Reading a minibinder interface on phosphoenolpyruvate guanylyltransferase

The target was phosphoenolpyruvate guanylyltransferase from Pseudonocardiaceae: MHQDSAESTVDLVVPVKSLDEGKSRLYRSLGHDDLDRHRALVLAIVTDTIDAALRAARVRRAVVVTPDPEVLATVAALGAIGLRDTQEGDLNASLSFGHFFLRGADAHANVGVLLADLPALRPDELDACVDAARGRRAMCTDRHGTGTALLLTGAGQQLQPRFGAGSASAHRATGAVPLDGSWPRLRCDVDTAADLLEATALGLGARTHALVSAWDGRPAQPMAVTGSSPGLR

The starting design was a 74-residue minibinder: VKKEDFKKALEPIKKKDKKAYKKILKKVDEAFETRKNFLQELLQIQAEIMVEYMKYGLDYDPLNTLDAAIKKLQ

Structure prediction before any mutation:
Amino acid sequence: MHQDSAESTVDLVVPVKSLDEGKSRLYRSLGHDDLDRHRALVLAIVTDTIDAALRAARVRRAVVVTPDPEVLATVAALGAIGLRDTQEGDLNASLSFGHFFLRGADAHANVGVLLADLPALRPDELDACVDAARGRRAMCTDRHGTGTALLLTGAGQQLQPRFGAGSASAHRATGAVPLDGSWPRLRCDVDTAADLLEATALGLGARTHALVSAWDGRPAQPMAVTGSSPGLR
Amino acid sequence: VKKEDFKKALEPIKKKDKKAYKKILKKVDEAFETRKNFLQELLQIQAEIMVEYMKYGLDYDPLNTLDAAIKKLQ
């Protein structure tokens, strides 16, 4: 029988792409031609996600794996551990890197993977999801049931990340039990403007809210730019 | 050695020379922050090595020796 504290907390690996490469679909669907505003929005989304995770009672610590120096500095200021990602775009290698770091620091840690695109994430939903896992290999799918918002493993278990298209099915094949809780905010990943509207209705974190509110006060569609700026993709 | 050992040695100085106390305490704080950062760097390097071992299917015996050495520093 394992100790209650070992089953009740998790160390998180949070992978974050460079701000220059992240959320191309979001950029395009918003119709803005302002890369600085896009970078600020992506950073706000990432920061709100990680801040909410760090405030969850079941989260002991978070390691953010990223090549982006601005993200590294930002998450260190929040109290997360920033690890510079050298795995050259191989997401599952980046996740293994973070996992090995956490196991080196504490061989008995329960380890999870949380994606950083949840600007409406609340600590209580994350706590409830971790509690529902009860130390098992488990997952919380996105709102479509096809992706993975959170993957959980127990102490001594291999991470076996299978992130990518169809990751819910792939993780299930590795023995991750899909958890049934409602948790609409934990499941609300943001990849498009429509997703951002959904997250707004659920209640954005402070940094994302401040940016979205400030930008809603400015005209976003001059008539001369109805075909508007090309995306970076 | 622990940070508290230095703090105990500094306490008698506080009443005699508050400026020296603050100056030396700052150096103690900086040294222990450097130690914390060094240990995290070693764990990061260990994790990088483990990823390469995983990629190439290498024999883990040298990793077990490294792990034991790093644990002695924690």

The site centred on a helical stretch of the target bearing S96, F97, F100, F101, G104 and A105, beside L83 on a strand. The binder faced it with its third helix. All structures and binding outcomes here were predicted, and none was measured. Substitutions always refer to the binder, and each variant was made from the running best, initially the starting design.

The first variant was A47V+M50V, both in the third helix. A47 had rested against target F97, F100 and F101, and M50 against F100. The modelled complex appeared far less stable than the running best. No reliable pose emerged, perhaps because branched valine crowded the aromatic rings, though shortening M50 could also have mattered.

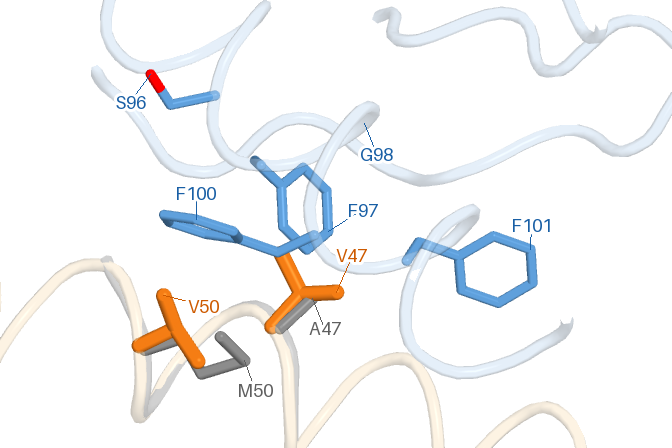
A47V+M50V overlaid on the earlier pose near target F97, F100 and F101, with old side chains gray, new ones orange and target residues blue. Only one of the repeated predictions is pictured each time, with dashes for its possible hydrogen bonds; the text follows the consensus of the predictions, so the two can differ.

In Q40R+L43I, Q40 had grazed target I81 and F101, while L43 had touched F101, G104 and A105. Predicted binding held about steady, and the variant was not kept. R40 lay against target F101 and I43 against F101 and G104, but binder Q74 lost its hydrogen bond to the G104 backbone. Gains and losses may have cancelled.

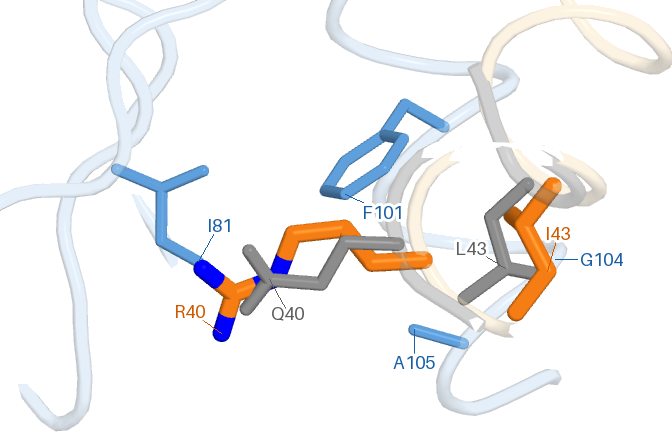
Q40R+L43I beside target I81, F101, G104 and A105.

Next came E48L+V51E+Q74M. E48 had touched target F97, V51 had touched F97 and F100, and Q74, at the binder's end, had bonded to G104. Computed affinity was greatly lowered, and the binder's placement became uncertain. A charge against the rings at position 51 was a plausible cause, though it was not isolated.

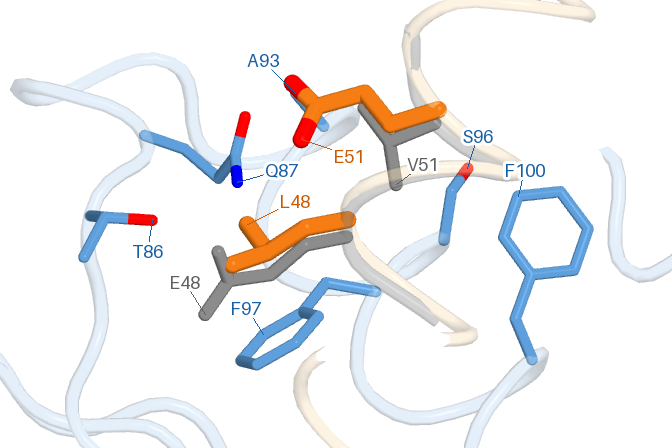
V51E and E48L on the earlier pose, near target S96, F97 and F100.

L43E+E48F replaced the leucine lying on target F101, G104 and A105 and the glutamate beside F97. Predicted affinity fell steeply, leaving no dependable contacts to read. Burying a carboxylate at position 43 would probably have cost it favorable interactions with water.

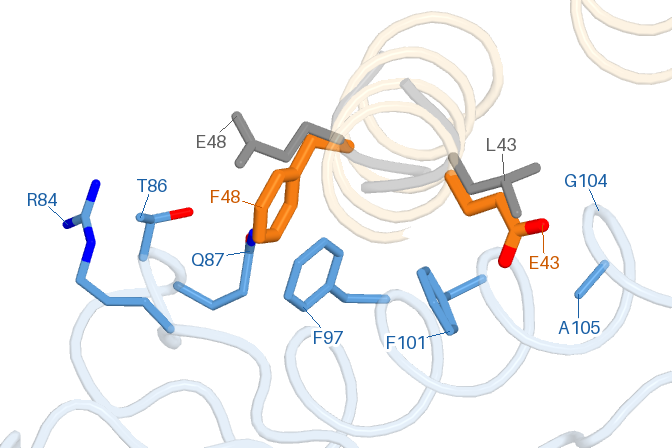
L43E+E48F on the earlier pose, near target F97, F101, G104 and A105.

A47L changed only the alanine facing target F97, F100 and F101. With it, the target was expected to be held more weakly. The pose was uncertain, but leucine likely needed more room than the rings allowed.

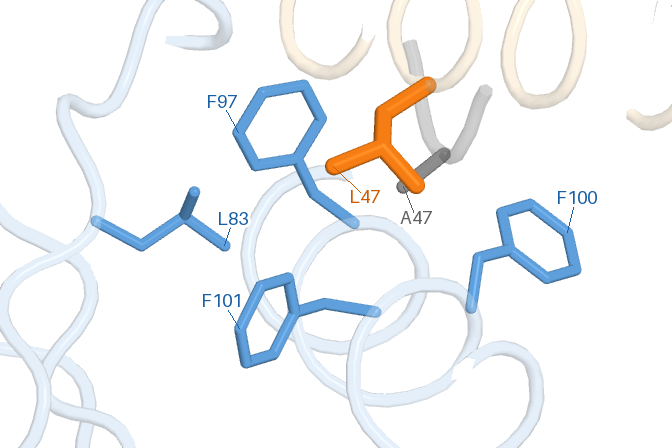
A47L beside target L83, F97, F100 and F101.

L43Q+E48K returned to the residues touching target F101, G104 and A105 (L43) and F97 (E48). This complex appeared much less stable in the prediction and had no settled arrangement. Even a neutral polar group may have suited position 43 poorly, although the charge reversal at 48 confounded that reading.

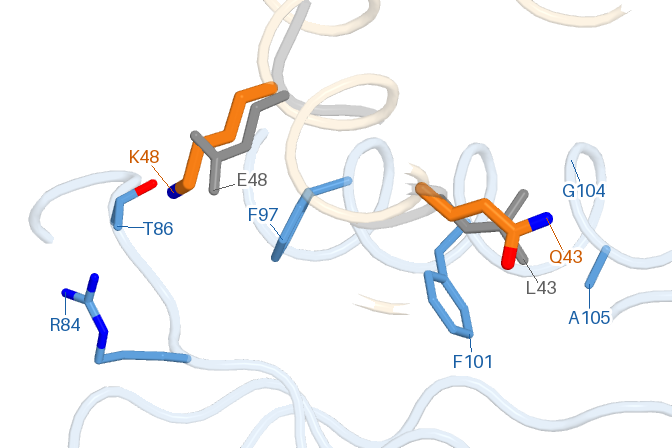
L43Q+E48K on the earlier pose, near target R84, F97, F101 and G104.

L43N+M50A+Q74N altered the leucine on target F101, G104 and A105, the methionine on F100 and the glutamine bonded to G104. Computed binding deteriorated sharply, without a credible pose. Lost hydrophobic surface was a likely reason, but no single substitution could be blamed.

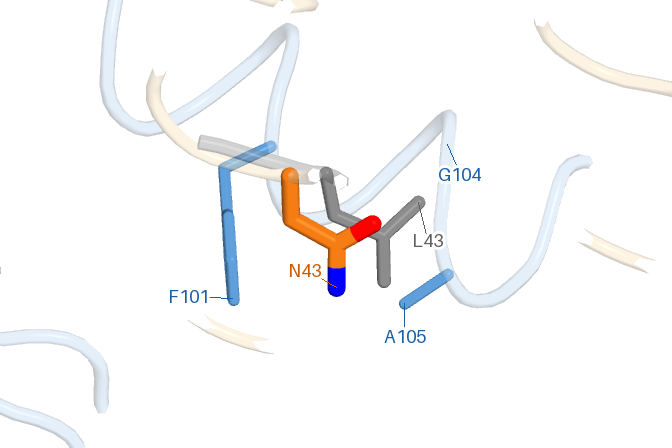
L43N on the earlier pose, near target F101, G104 and A105.

A47M+E48D changed neighbors that both touched target F97, with A47 also meeting F100 and F101. Relative to the running best, predicted affinity was much lower, and the binder could not be placed reliably. Methionine may have been too long, while aspartate tends to weaken helices.

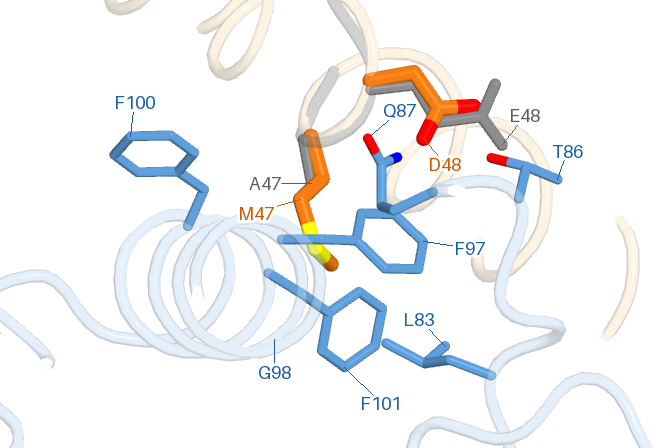
A47M+E48D on the earlier pose, near target Q87, F97, F100 and F101.

A47F put a ring where alanine had met target F97, F100 and F101. Modelled affinity fell a long way, and no trustworthy interface remained. Aromatic rings often pair well, but here there was probably no space for another.

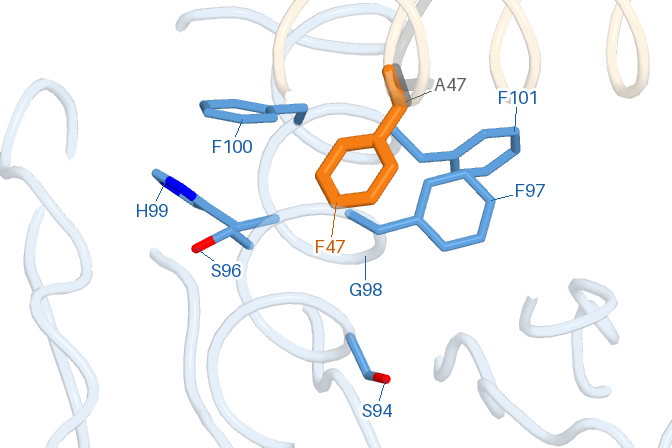
A47F on the earlier pose, near target F97, F100 and F101.

In Q44D+M54T, Q44 had lain against target L83, F97 and F101, and M54 against S96 and F100. The target was predicted to be held far more weakly, in no definite pose. Both replacements were shorter, and aspartate may have brought an unwelcome charge to a nonpolar patch.

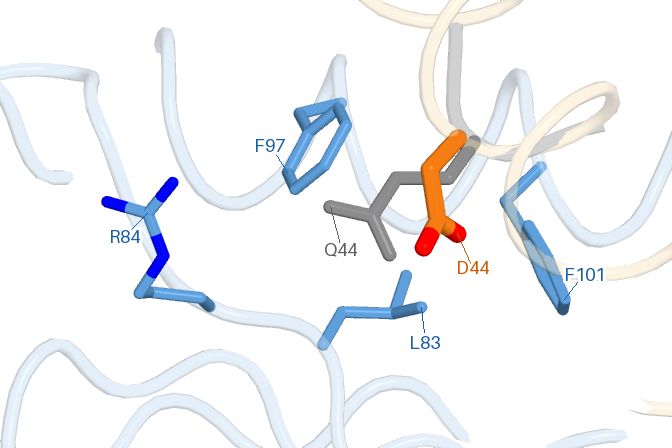
Q44D on the earlier pose, near target L83, R84, F97 and F101.

A47Y+Q74P replaced the alanine among target F97, F100 and F101 and the glutamine bonded to G104. The computed complex appeared less stable, with its geometry unresolved. Tyrosine's bulk, or proline's inability to donate a hydrogen bond, could have been responsible.

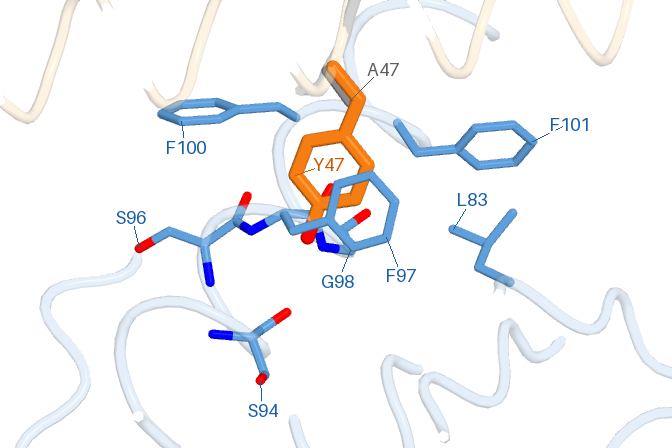
A47Y on the earlier pose, near target L83, F97, F100 and F101.

L43V shortened the side chain touching target F101, G104 and A105. Predicted binding deteriorated severely, and no convincing pose was found. Since isoleucine, also beta-branched, had been tolerated alongside Q40R, insufficient reach seemed a better explanation than branching.

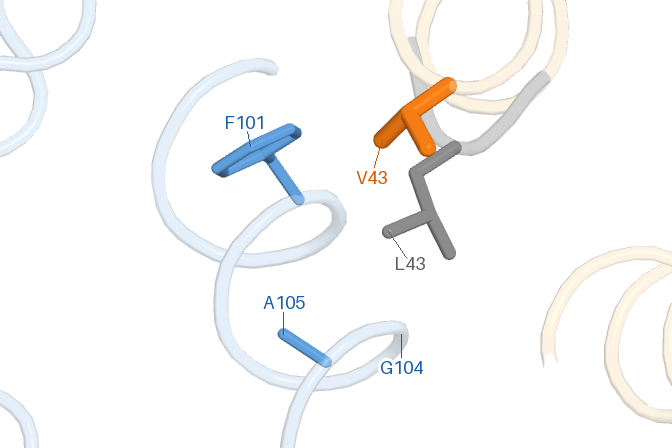
L43V beside target F101, G104 and A105.

A47Q+E48P again changed the alanine against target F97, F100 and F101 and the glutamate against F97. Expected affinity was lowered, and new contacts could not be assigned. Glutamine may have crowded the rings, and proline may have distorted the helix.

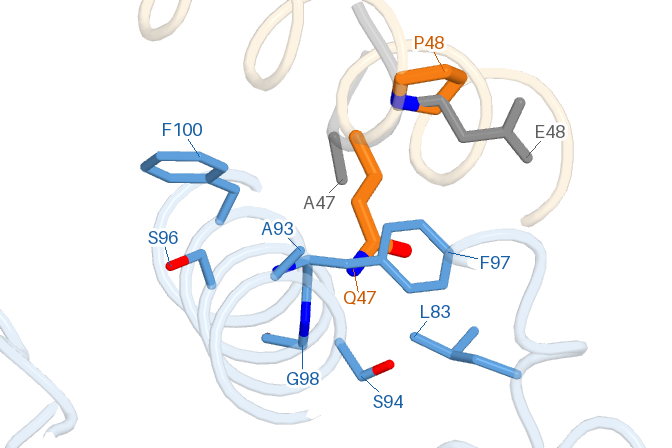
A47Q+E48P on the earlier pose, near target S96, F97 and F100.

D5N removed a charge in the binder's first helix, where D5 had made no lasting target contact. Predicted affinity rose, and this variant became the running best. N5 made no lasting contact either, so the interface did not explain the gain.

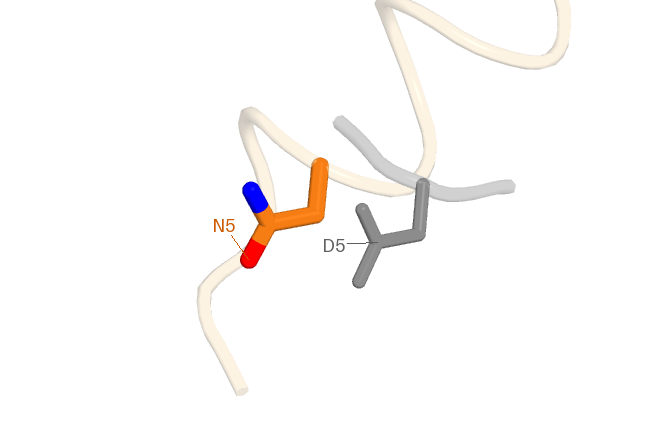
D5N, with no target residue near enough to draw.

On that background came A47G+E48G+M54E. A47 had touched target F97, F100 and F101, E48 had touched F97, and M54 had touched S96 and F100. The predicted hold on the target was far weaker, with no secure pose. Adjacent glycines likely loosened the helix and removed packing, while E54 may have placed a charge by F100.

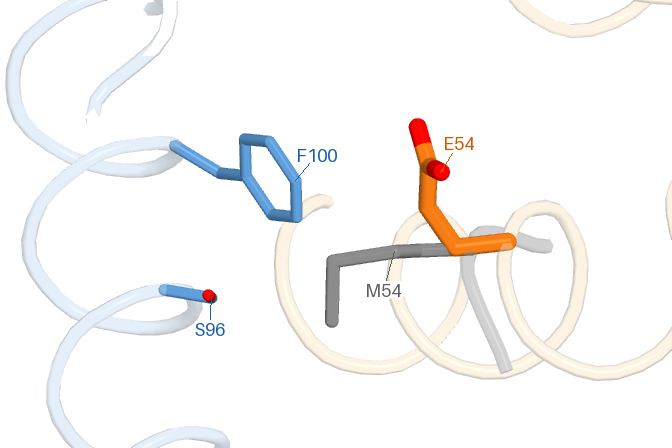
M54E on the earlier pose, near target S96 and F100.

In E41Q+M54Q, E41 had lacked a consistent target contact, while M54 had rested on target S96 and F100. The modelled complex appeared more stable, and both substitutions joined D5N in the running best. Q54 still touched F100 and now hydrogen-bonded to S96, whereas Q41 found no steady partner. The new bond plausibly helped, although removing the charge at 41 could also have contributed.

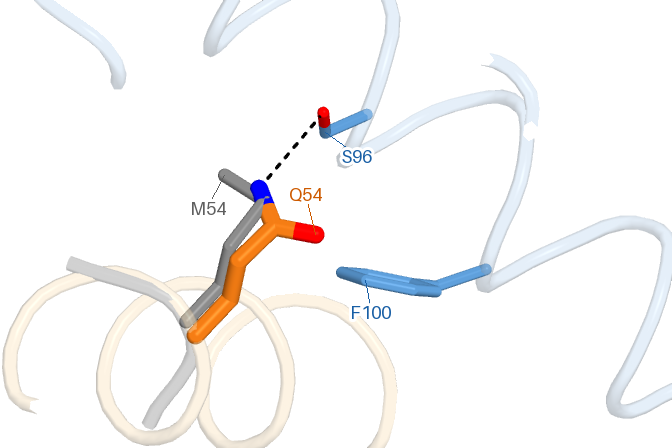
M54Q beside target S96 and F100.

A47V+E48W+V51M enlarged residues that all touched target F97, with A47 also meeting F100 and F101, and V51 also meeting S96 and F100. Computed binding deteriorated greatly, and the pose became unreliable. The middle of the interface had probably been overfilled.

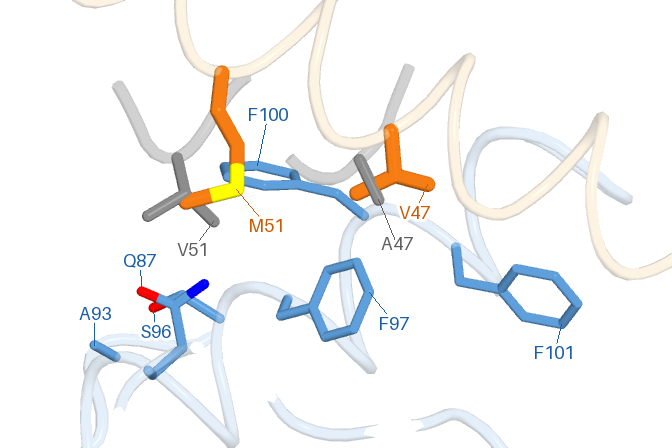
V51M and A47V beside target S96, F97, F100 and F101.

Y21A+Q44I+Y60F spanned the binder's second, third and fourth helices. Neither tyrosine had contacted the target consistently, and Q44, in the running best, had touched target L83 and F101. Predicted affinity was greatly raised, and all three substitutions were kept. I44 met target L83, F97 and F101, F60 reached F100, and binder Q40 settled against F101, while A21 had no steady contact. Fuller nonpolar coverage of the rings was the likely reason, though the individual contributions were not separated.

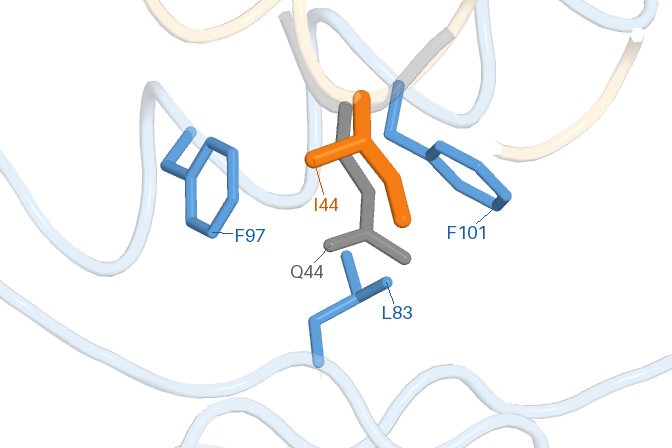
Q44I beside target L83, F97 and F101.

The best design overall carried D5N+Y21A+E41Q+Q44I+M54Q+Y60F, had a confidently modelled interface, and was predicted to bind far better than the start: VKKENFKKALEPIKKKDKKAAKKILKKVDEAFETRKNFLQQLLIIQAEIMVEYQKYGLDFDPLNTLDAAIKKLQ

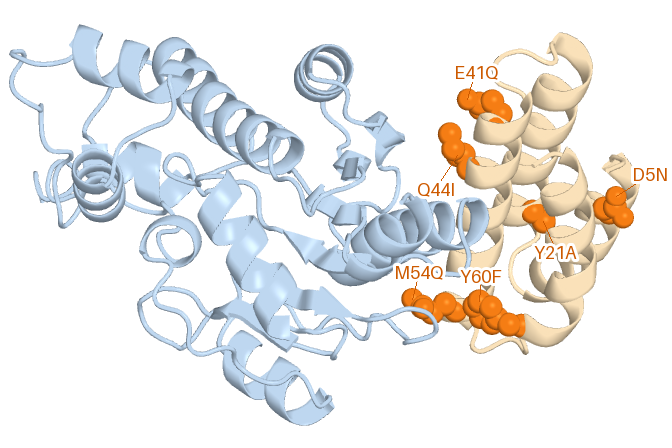
The whole final complex, with the target pale blue, the binder pale orange and side chains differing from the start as orange spheres.

The predictions favored a binder helix fitted closely over target F97, F100 and F101. At its centre they favored alanine at binder position 47: every variant replacing it fared worse, although the penalty did not simply follow size. Position 43 suited leucine, or isoleucine in the company of R40, to reach target F101 and G104. Binder E48, M50 and V51 were best retained, as was Q74 with its bond to the target backbone, though these were changed only in combinations.

Around that core, the predictions favored isoleucine at binder position 44, glutamine at 54 to bond with target S96, and phenylalanine at 60 against target F100, each introduced alongside other substitutions. They argued against added bulk at 47 and shortening to valine at 43 and, less directly, against polar residues at 43, acidic residues at 44, 51 or 54, and glycine or proline within the contact helix.